# Tuning a minibinder against tubulin-specific chaperone A

The target is tubulin-specific chaperone A from Drosophilinae flies, a protein that assists β-tubulin folding. The site is a mostly helical surface that mixes hydrophobic, polar and charged side chains.

Target sequence: MSRRRIATMSTAEGTSLRNAEGIRKFTNSMDPRLDQLVVYSSVLEHLLQQKRHFEQERDTEQLRLERFRCEGVKDNRIRVQMQVVKKVQSMLPNIVFKLRNEYDKFDRFLHREKGLQNINLSLYDKGLQLLNLCKKNLEQTL

Starting binder, 63 residues: MSEAERRREMKRLFKEGLKKTKLSKAIKKRIARIGMFVYELNKDSLTSKKSLAELAKTFFKIV

Predicted structure:
Amino acid sequence: MSRRRIATMSTAEGTSLRNAEGIRKFTNSMDPRLDQLVVYSSVLEHLLQQKRHFEQERDTEQLRLERFRCEGVKDNRIRVQMQVVKKVQSMLPNIVFKLRNEYDKFDRFLHREKGLQNINLSLYDKGLQLLNLCKKNLEQTL
Amino acid sequence: MSEAERRREMKRLFKEGLKKTKLSKAIKKRIARIGMFVYELNKDSLTSKKSLAELAKTFFKIV
């Protein structure tokens, strides 16, 4: 196991930034499990952001539909808005499916690779926090 | 955007984000490789410059 932080170890500069600390410790180990940890975390964060984005769009378009109905907008306009809501809603099943699948993979990975916390506690704990956030988000979706 | 255009833009975004860091060239290359792997896993949903920028932003929050 080799150490690679001599050139990047200007230690005082990075202590106030979460990313700088994680990057510095990440570079101290060439362990490919740390790479995989970053991959799982990045994929889950992306899927969670996508889910939140389309849920927000769905809610926005549903409120617009309710406003159209209350204001007595023409039936054709209401039908068009219903199709907009349906289109946005159609984005969610695939995202939720992928999020559940990647959640299960990451959960198994973190359980299997608990030794990573001894190598990079910051990234490992961030991964656990993200996993719990995804779990709660998925439970609310049901 | 074509797949080639998306891949090229994604590489540019990762390179740009790493340019601001004081990391060695070898470490920047490792991080960019990981970033491109994350891109490949998500590329079906990454169809616009905006979506690519959001992936880069999310990735650098983690790394």

Binder helix 2 runs along the target from about F26 to H46, with helix 3 lying beside target residues V38 to Q49. Every structure and every effect on binding here is computed, not measured. Each variant adds mutations to the parent sequence, the best binder up to that point, and is compared with it.

## Helix 2 and the patch around target F26

Predicted status of I34K: affinity greatly diminished versus the parent sequence. Binder I34 packs against target F26, D35 and V38, whereas the lysine variant has no reliable pose. Although D35 offers an opposite charge, this largely hydrophobic spot probably cannot accommodate a charged amine.

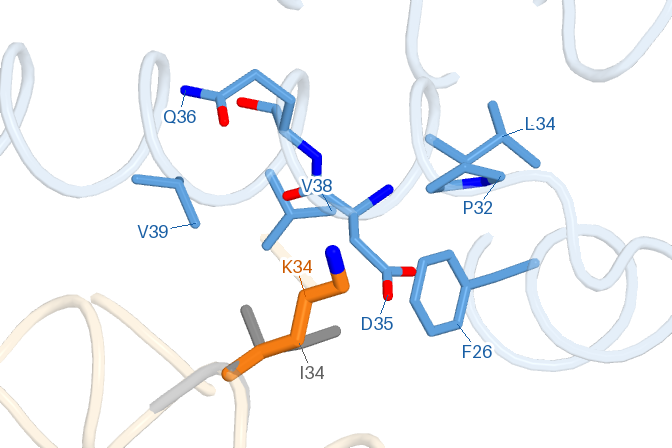
I34K laid onto the parent's pose near target F26, D35 and V38, with the old side chain gray, the new one orange and target residues blue. These views use one predicted model apiece and draw its polar contacts as dashes; a bond that most other predictions lack is treated as absent in the text.

The computed binding outlook for I31D+N42K is strongly negative. In the parent sequence, binder I31 rests on target F26 and binder N42 on target H46. With both positions charged, no dependable pose emerges. A carboxylate is a poor partner for an aromatic face, but either mutation could be responsible.

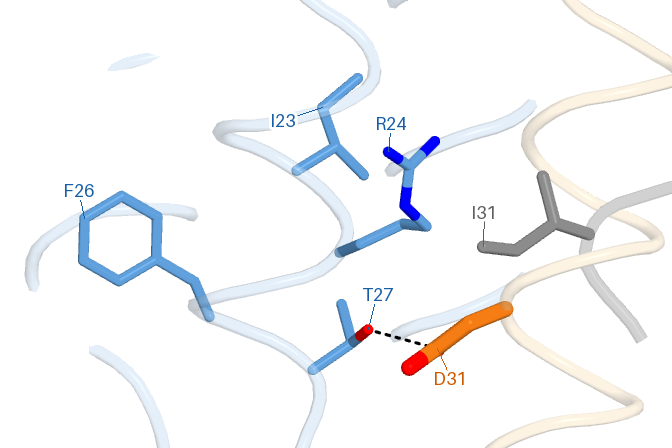
I31D near target I23, F26 and T27.

For I27F+I31S+L46M, the predicted verdict is a large loss. Binder I27 and I31 originally cover target T27 and F26, while binder L46 only grazes target H46. The variant cannot be placed with confidence. Added bulk at 27 and lost hydrophobic surface at 31 are both plausible causes.

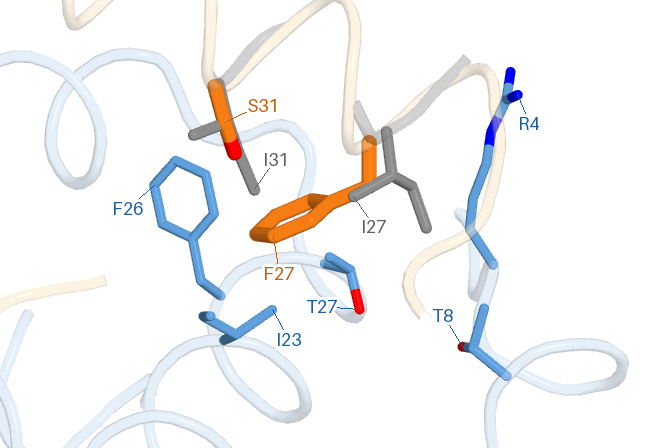
I27F+I31S laid onto the parent's pose near target I23, F26 and T27.

The predicted affinity class for I34V is improved. Valine, one carbon smaller, keeps the contacts with target D35 and V38 but gives up target F26, which binder V63 now reaches. A compact hydrophobic group may let the surfaces settle together better. I34V joins the parent sequence.

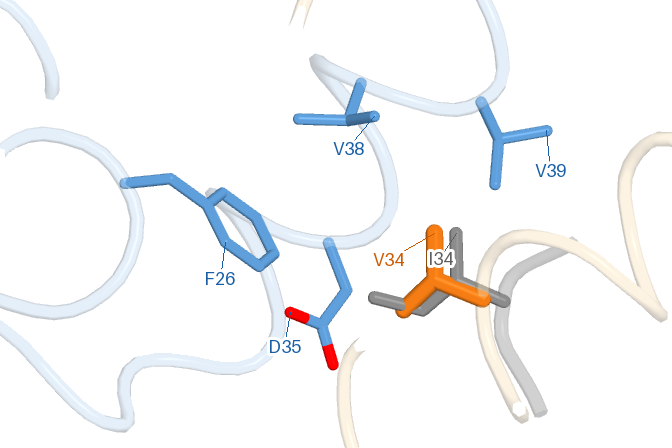
I34V among target F26, D35, V38 and V39.

## Helix 3 and the edges of the interface

After I62L, the binder is predicted to hold the target far more loosely than the parent sequence does. Both side chains pack against target S41 and S42, yet the pose shifts. The contacts do not explain the loss, though leucine's different branching may fit this surface less well.

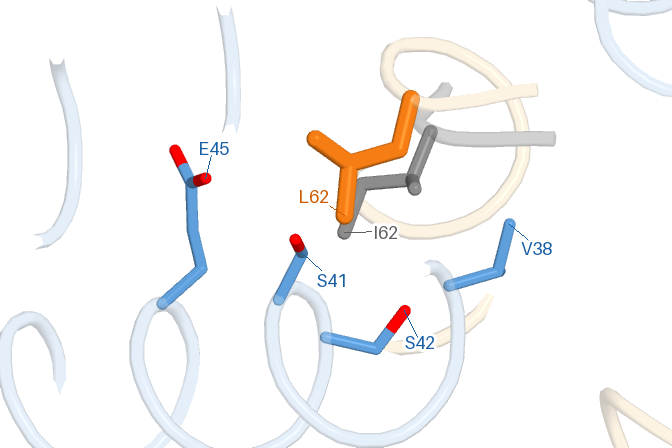
I62L beside target S41, S42 and E45.

With S45T+K61R, modelled affinity is diminished. Binder T45 keeps serine's hydrogen bond to target H46, and R61 forms a salt bridge with target E45 where lysine had no steady partner. Binder D44 also pairs with target K98, and binder V63 touches target I23. These additions leave the decline unexplained, a reminder that more contacts need not make a better design.

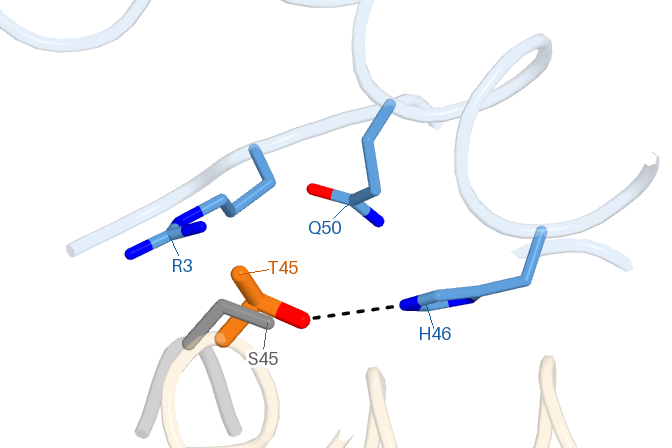
S45T near target H46 and Q50.

L23I+S24A has a strongly negative predicted outlook. Binder L23 packs from a loop onto target I23, while binder S24 has no lasting target contact. The variant yields no trustworthy pose. Branching closer to the backbone and removing a hydroxyl could each disturb the loop leading into helix 2.

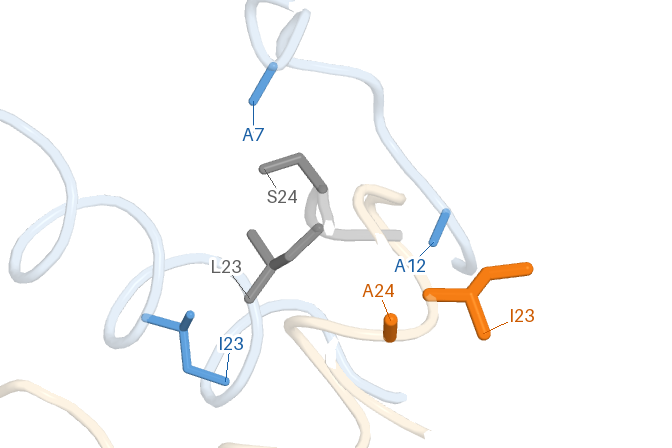
L23I+S24A laid onto the parent's pose near target A7, A12 and I23.

## Binder position 59 and the helix 2 face

The computed verdict on I31N+F59Y is a large loss. Binder N31 loses isoleucine's contact with target F26, while Y59 still lies against target V38, as phenylalanine does. The pose shifts, and binder V63 also meets target V38. Both mutations bring polar groups to hydrophobic contacts, so both are suspects.

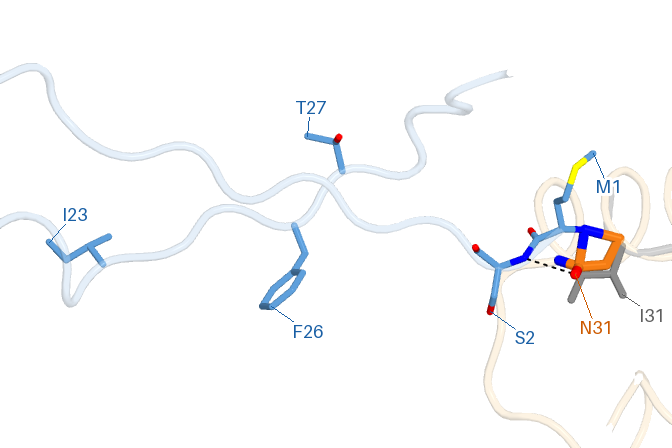
I31N near target I23, F26 and T27.

S24I+L41F+F59Y falls in the severely compromised class for predicted affinity. In the parent sequence, binder L41 sits on target V43 and binder F59 on target V38, with binder S24 uninvolved. The variant has no credible pose. Enlarging two packed side chains may crowd the interface, although the loop mutation could also contribute.

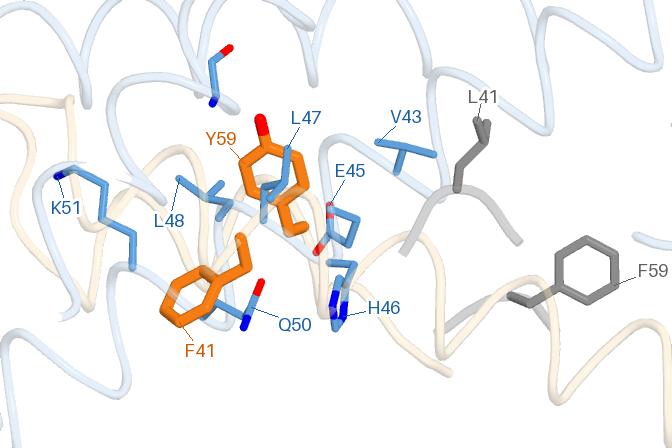
F59Y and L41F laid onto the parent's pose near target V43, H46 and L47.

After K20V+F37E+F59L, the modelled grip is much looser. Binder position 20 has no steady target contact before or after. Binder E37 only brushes target V39, which phenylalanine packed against, and L59 exchanges firm packing on target V38 for glancing contact with target V38 and S42. The pose shifts, plausibly because two hydrophobic contacts thin out together.

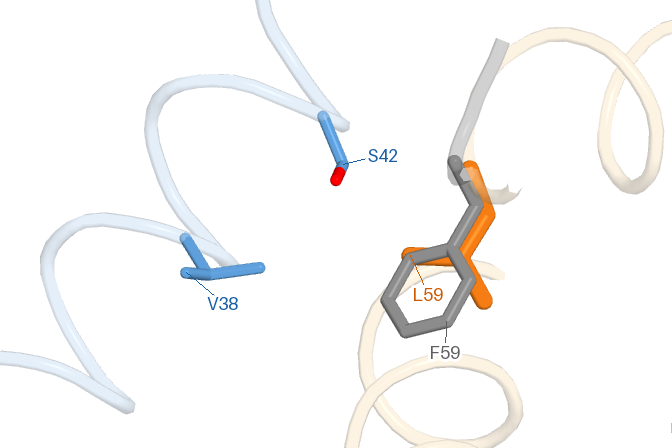
F59L beside target V38 and S42.

## The loops and the start of helix 2

For L46A, predicted affinity is greatly diminished. Binder L46 makes only marginal contact with target H46, and alanine makes no steady contact, yet the binder adopts a different pose. So small a contact hardly explains this. Leucine may instead support the binder's own loop between helices 2 and 3.

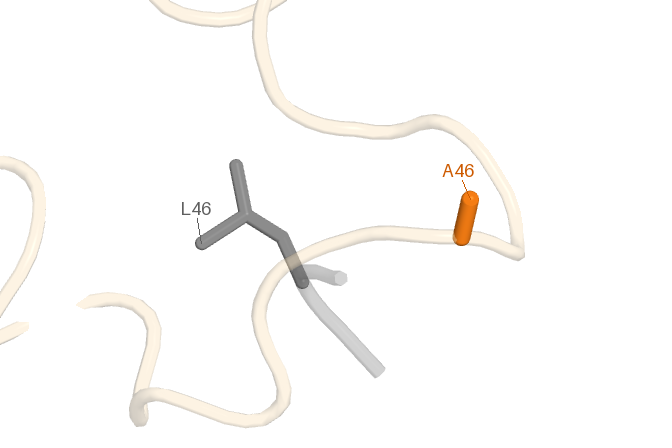
L46A with the old binder laid onto the new pose and no target residue close enough to draw.

The modelled outlook for R30V is strongly negative. Binder R30 packs against target F26 and M30, hydrogen-bonds to the backbone of target S29 and forms a salt bridge with target D35. Valine has neither the reach nor the charge for this combination, which probably explains why no reliable pose is found.

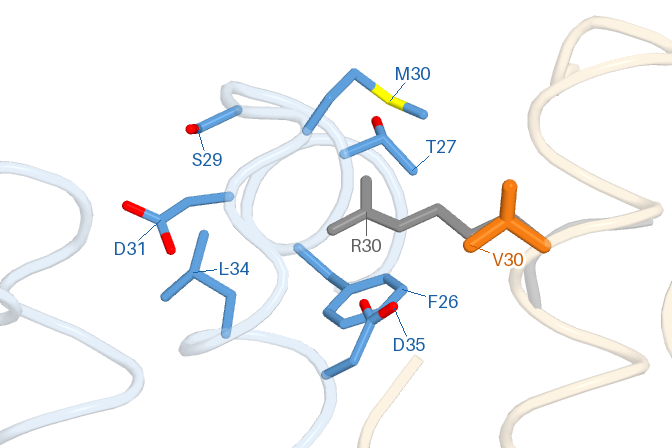
R30V laid onto the parent's pose near target F26, S29, M30 and D35.

L23M+I31A is predicted to be a loss. Binder M23 leaves target I23 and merely skims target T27. Binder A31 still contacts target F26, and binder V63 picks up target V38. Alanine keeps position 31 nonpolar but offers less surface, so weaker packing at either mutated position could account for the decline.

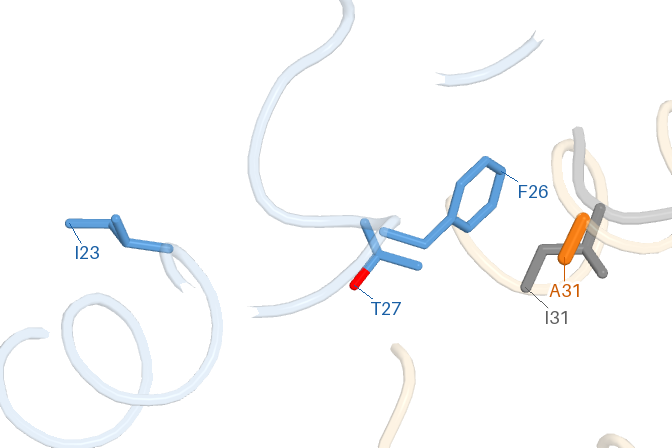
I31A near target I23, F26 and T27.

## The surface around target H46

The computed affinity class for N42V+E54D is improved. Binder V42 retains asparagine's contact with target H46 and adds target V43, while binder V63 gains target V38. Position 54 has no steady target contact with either acid. Extra hydrophobic packing at 42 is the likelier explanation, though it is not tested alone. Both mutations enter the parent sequence.

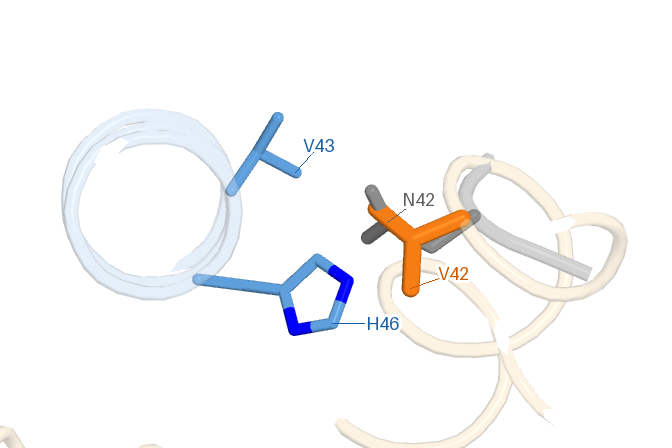
N42V beside target V43 and H46.

After F59G, the binder is expected to hold on far more loosely. The ring that packs against target V38 is gone, and no convincing pose remains. Glycine probably leaves a cavity and also makes helix 3 less stable.

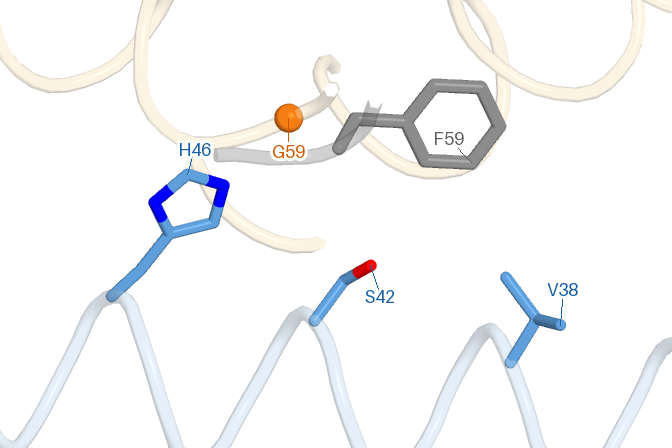
F59G near target V38, S42 and H46.

With K61R alone, predicted affinity is about the same as for the parent sequence. Binder K61 now lightly touches target E45, and arginine turns that into a salt bridge. An exposed ion pair may gain little over contact with water. The parent sequence keeps lysine.

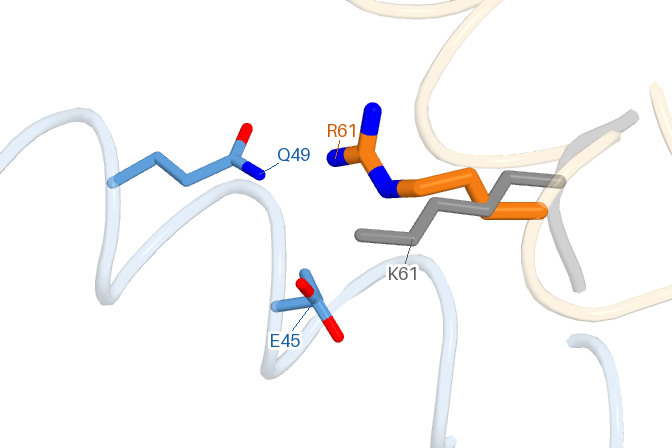
K61R near target E45 and Q49.

The predicted outlook for F37R+S45T+F60M is positive. Binder R37 keeps phenylalanine's packing on target V39 and adds a hydrogen bond to target Q36. Binder T45 retains the hydrogen bond to target H46 and adds a backbone hydrogen bond with target Q50. Position 60 stays without a steady target contact, while binder D44 gains a hydrogen bond to target N94 and a salt bridge to target K98.

This wider polar network may explain the gain, but no single mutation can take the credit, and S45T also appeared in an earlier loss. All three are carried forward.

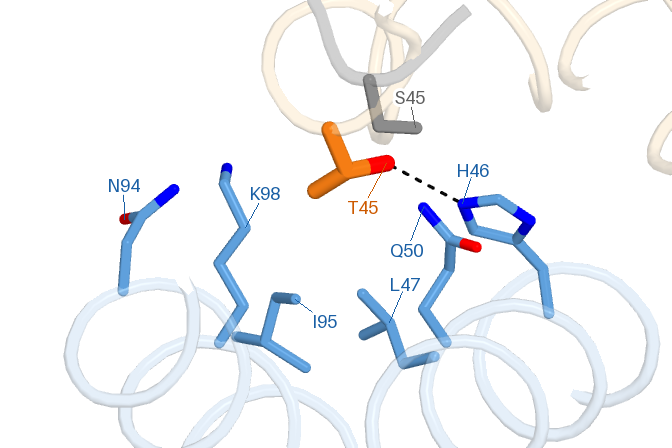
S45T near target H46, Q50, N94 and K98.

## What the target wants from a binder

The best design carries I34V+F37R+N42V+S45T+E54D+F60M. It has a confidently modelled interface and is predicted to bind far better than the starting sequence.

Final sequence: MSEAERRREMKRLFKEGLKKTKLSKAIKKRIARVGMRVYELVKDTLTSKKSLADLAKTFMKIV

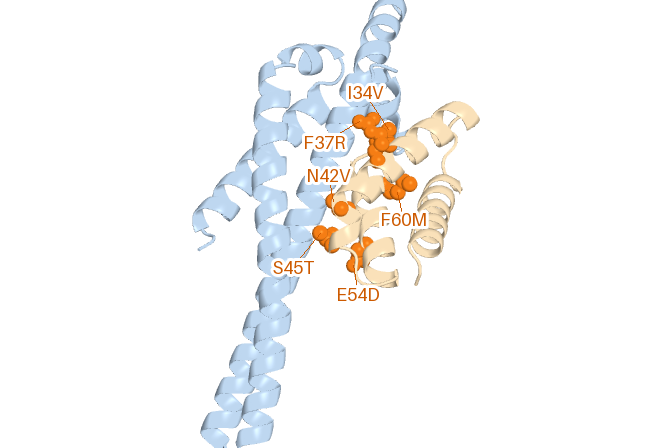
The final complex, with the target pale blue, the binder pale orange and side chains that differ from the start as orange spheres.

The predictions favor a closely fitted hydrophobic strip. Binder I27 and I31 cover target T27 and F26, and binder V34, V38, L41 and V42 follow the target helix from D35 to L47. On helix 3, they favor keeping F59 against target V38 and I62 against target S41 and S42.

Polar contacts border that strip. Binder position 30 appears to need arginine's length and charge to span target F26, S29, M30 and D35. The best design also pairs binder R37 with target Q36, binder D44 with target N94 and K98, and binder T45 with target H46 and Q50, although their separate contributions are unknown.

Single mutations argue against lysine at binder position 34, valine at 30, alanine at 46, glycine at 59 and even leucine at 62. Combined mutations suggest, less firmly, avoiding small or polar residues at 31, tyrosine or leucine at 59, and changes to L23. An added salt bridge at 61 brings no predicted benefit by itself.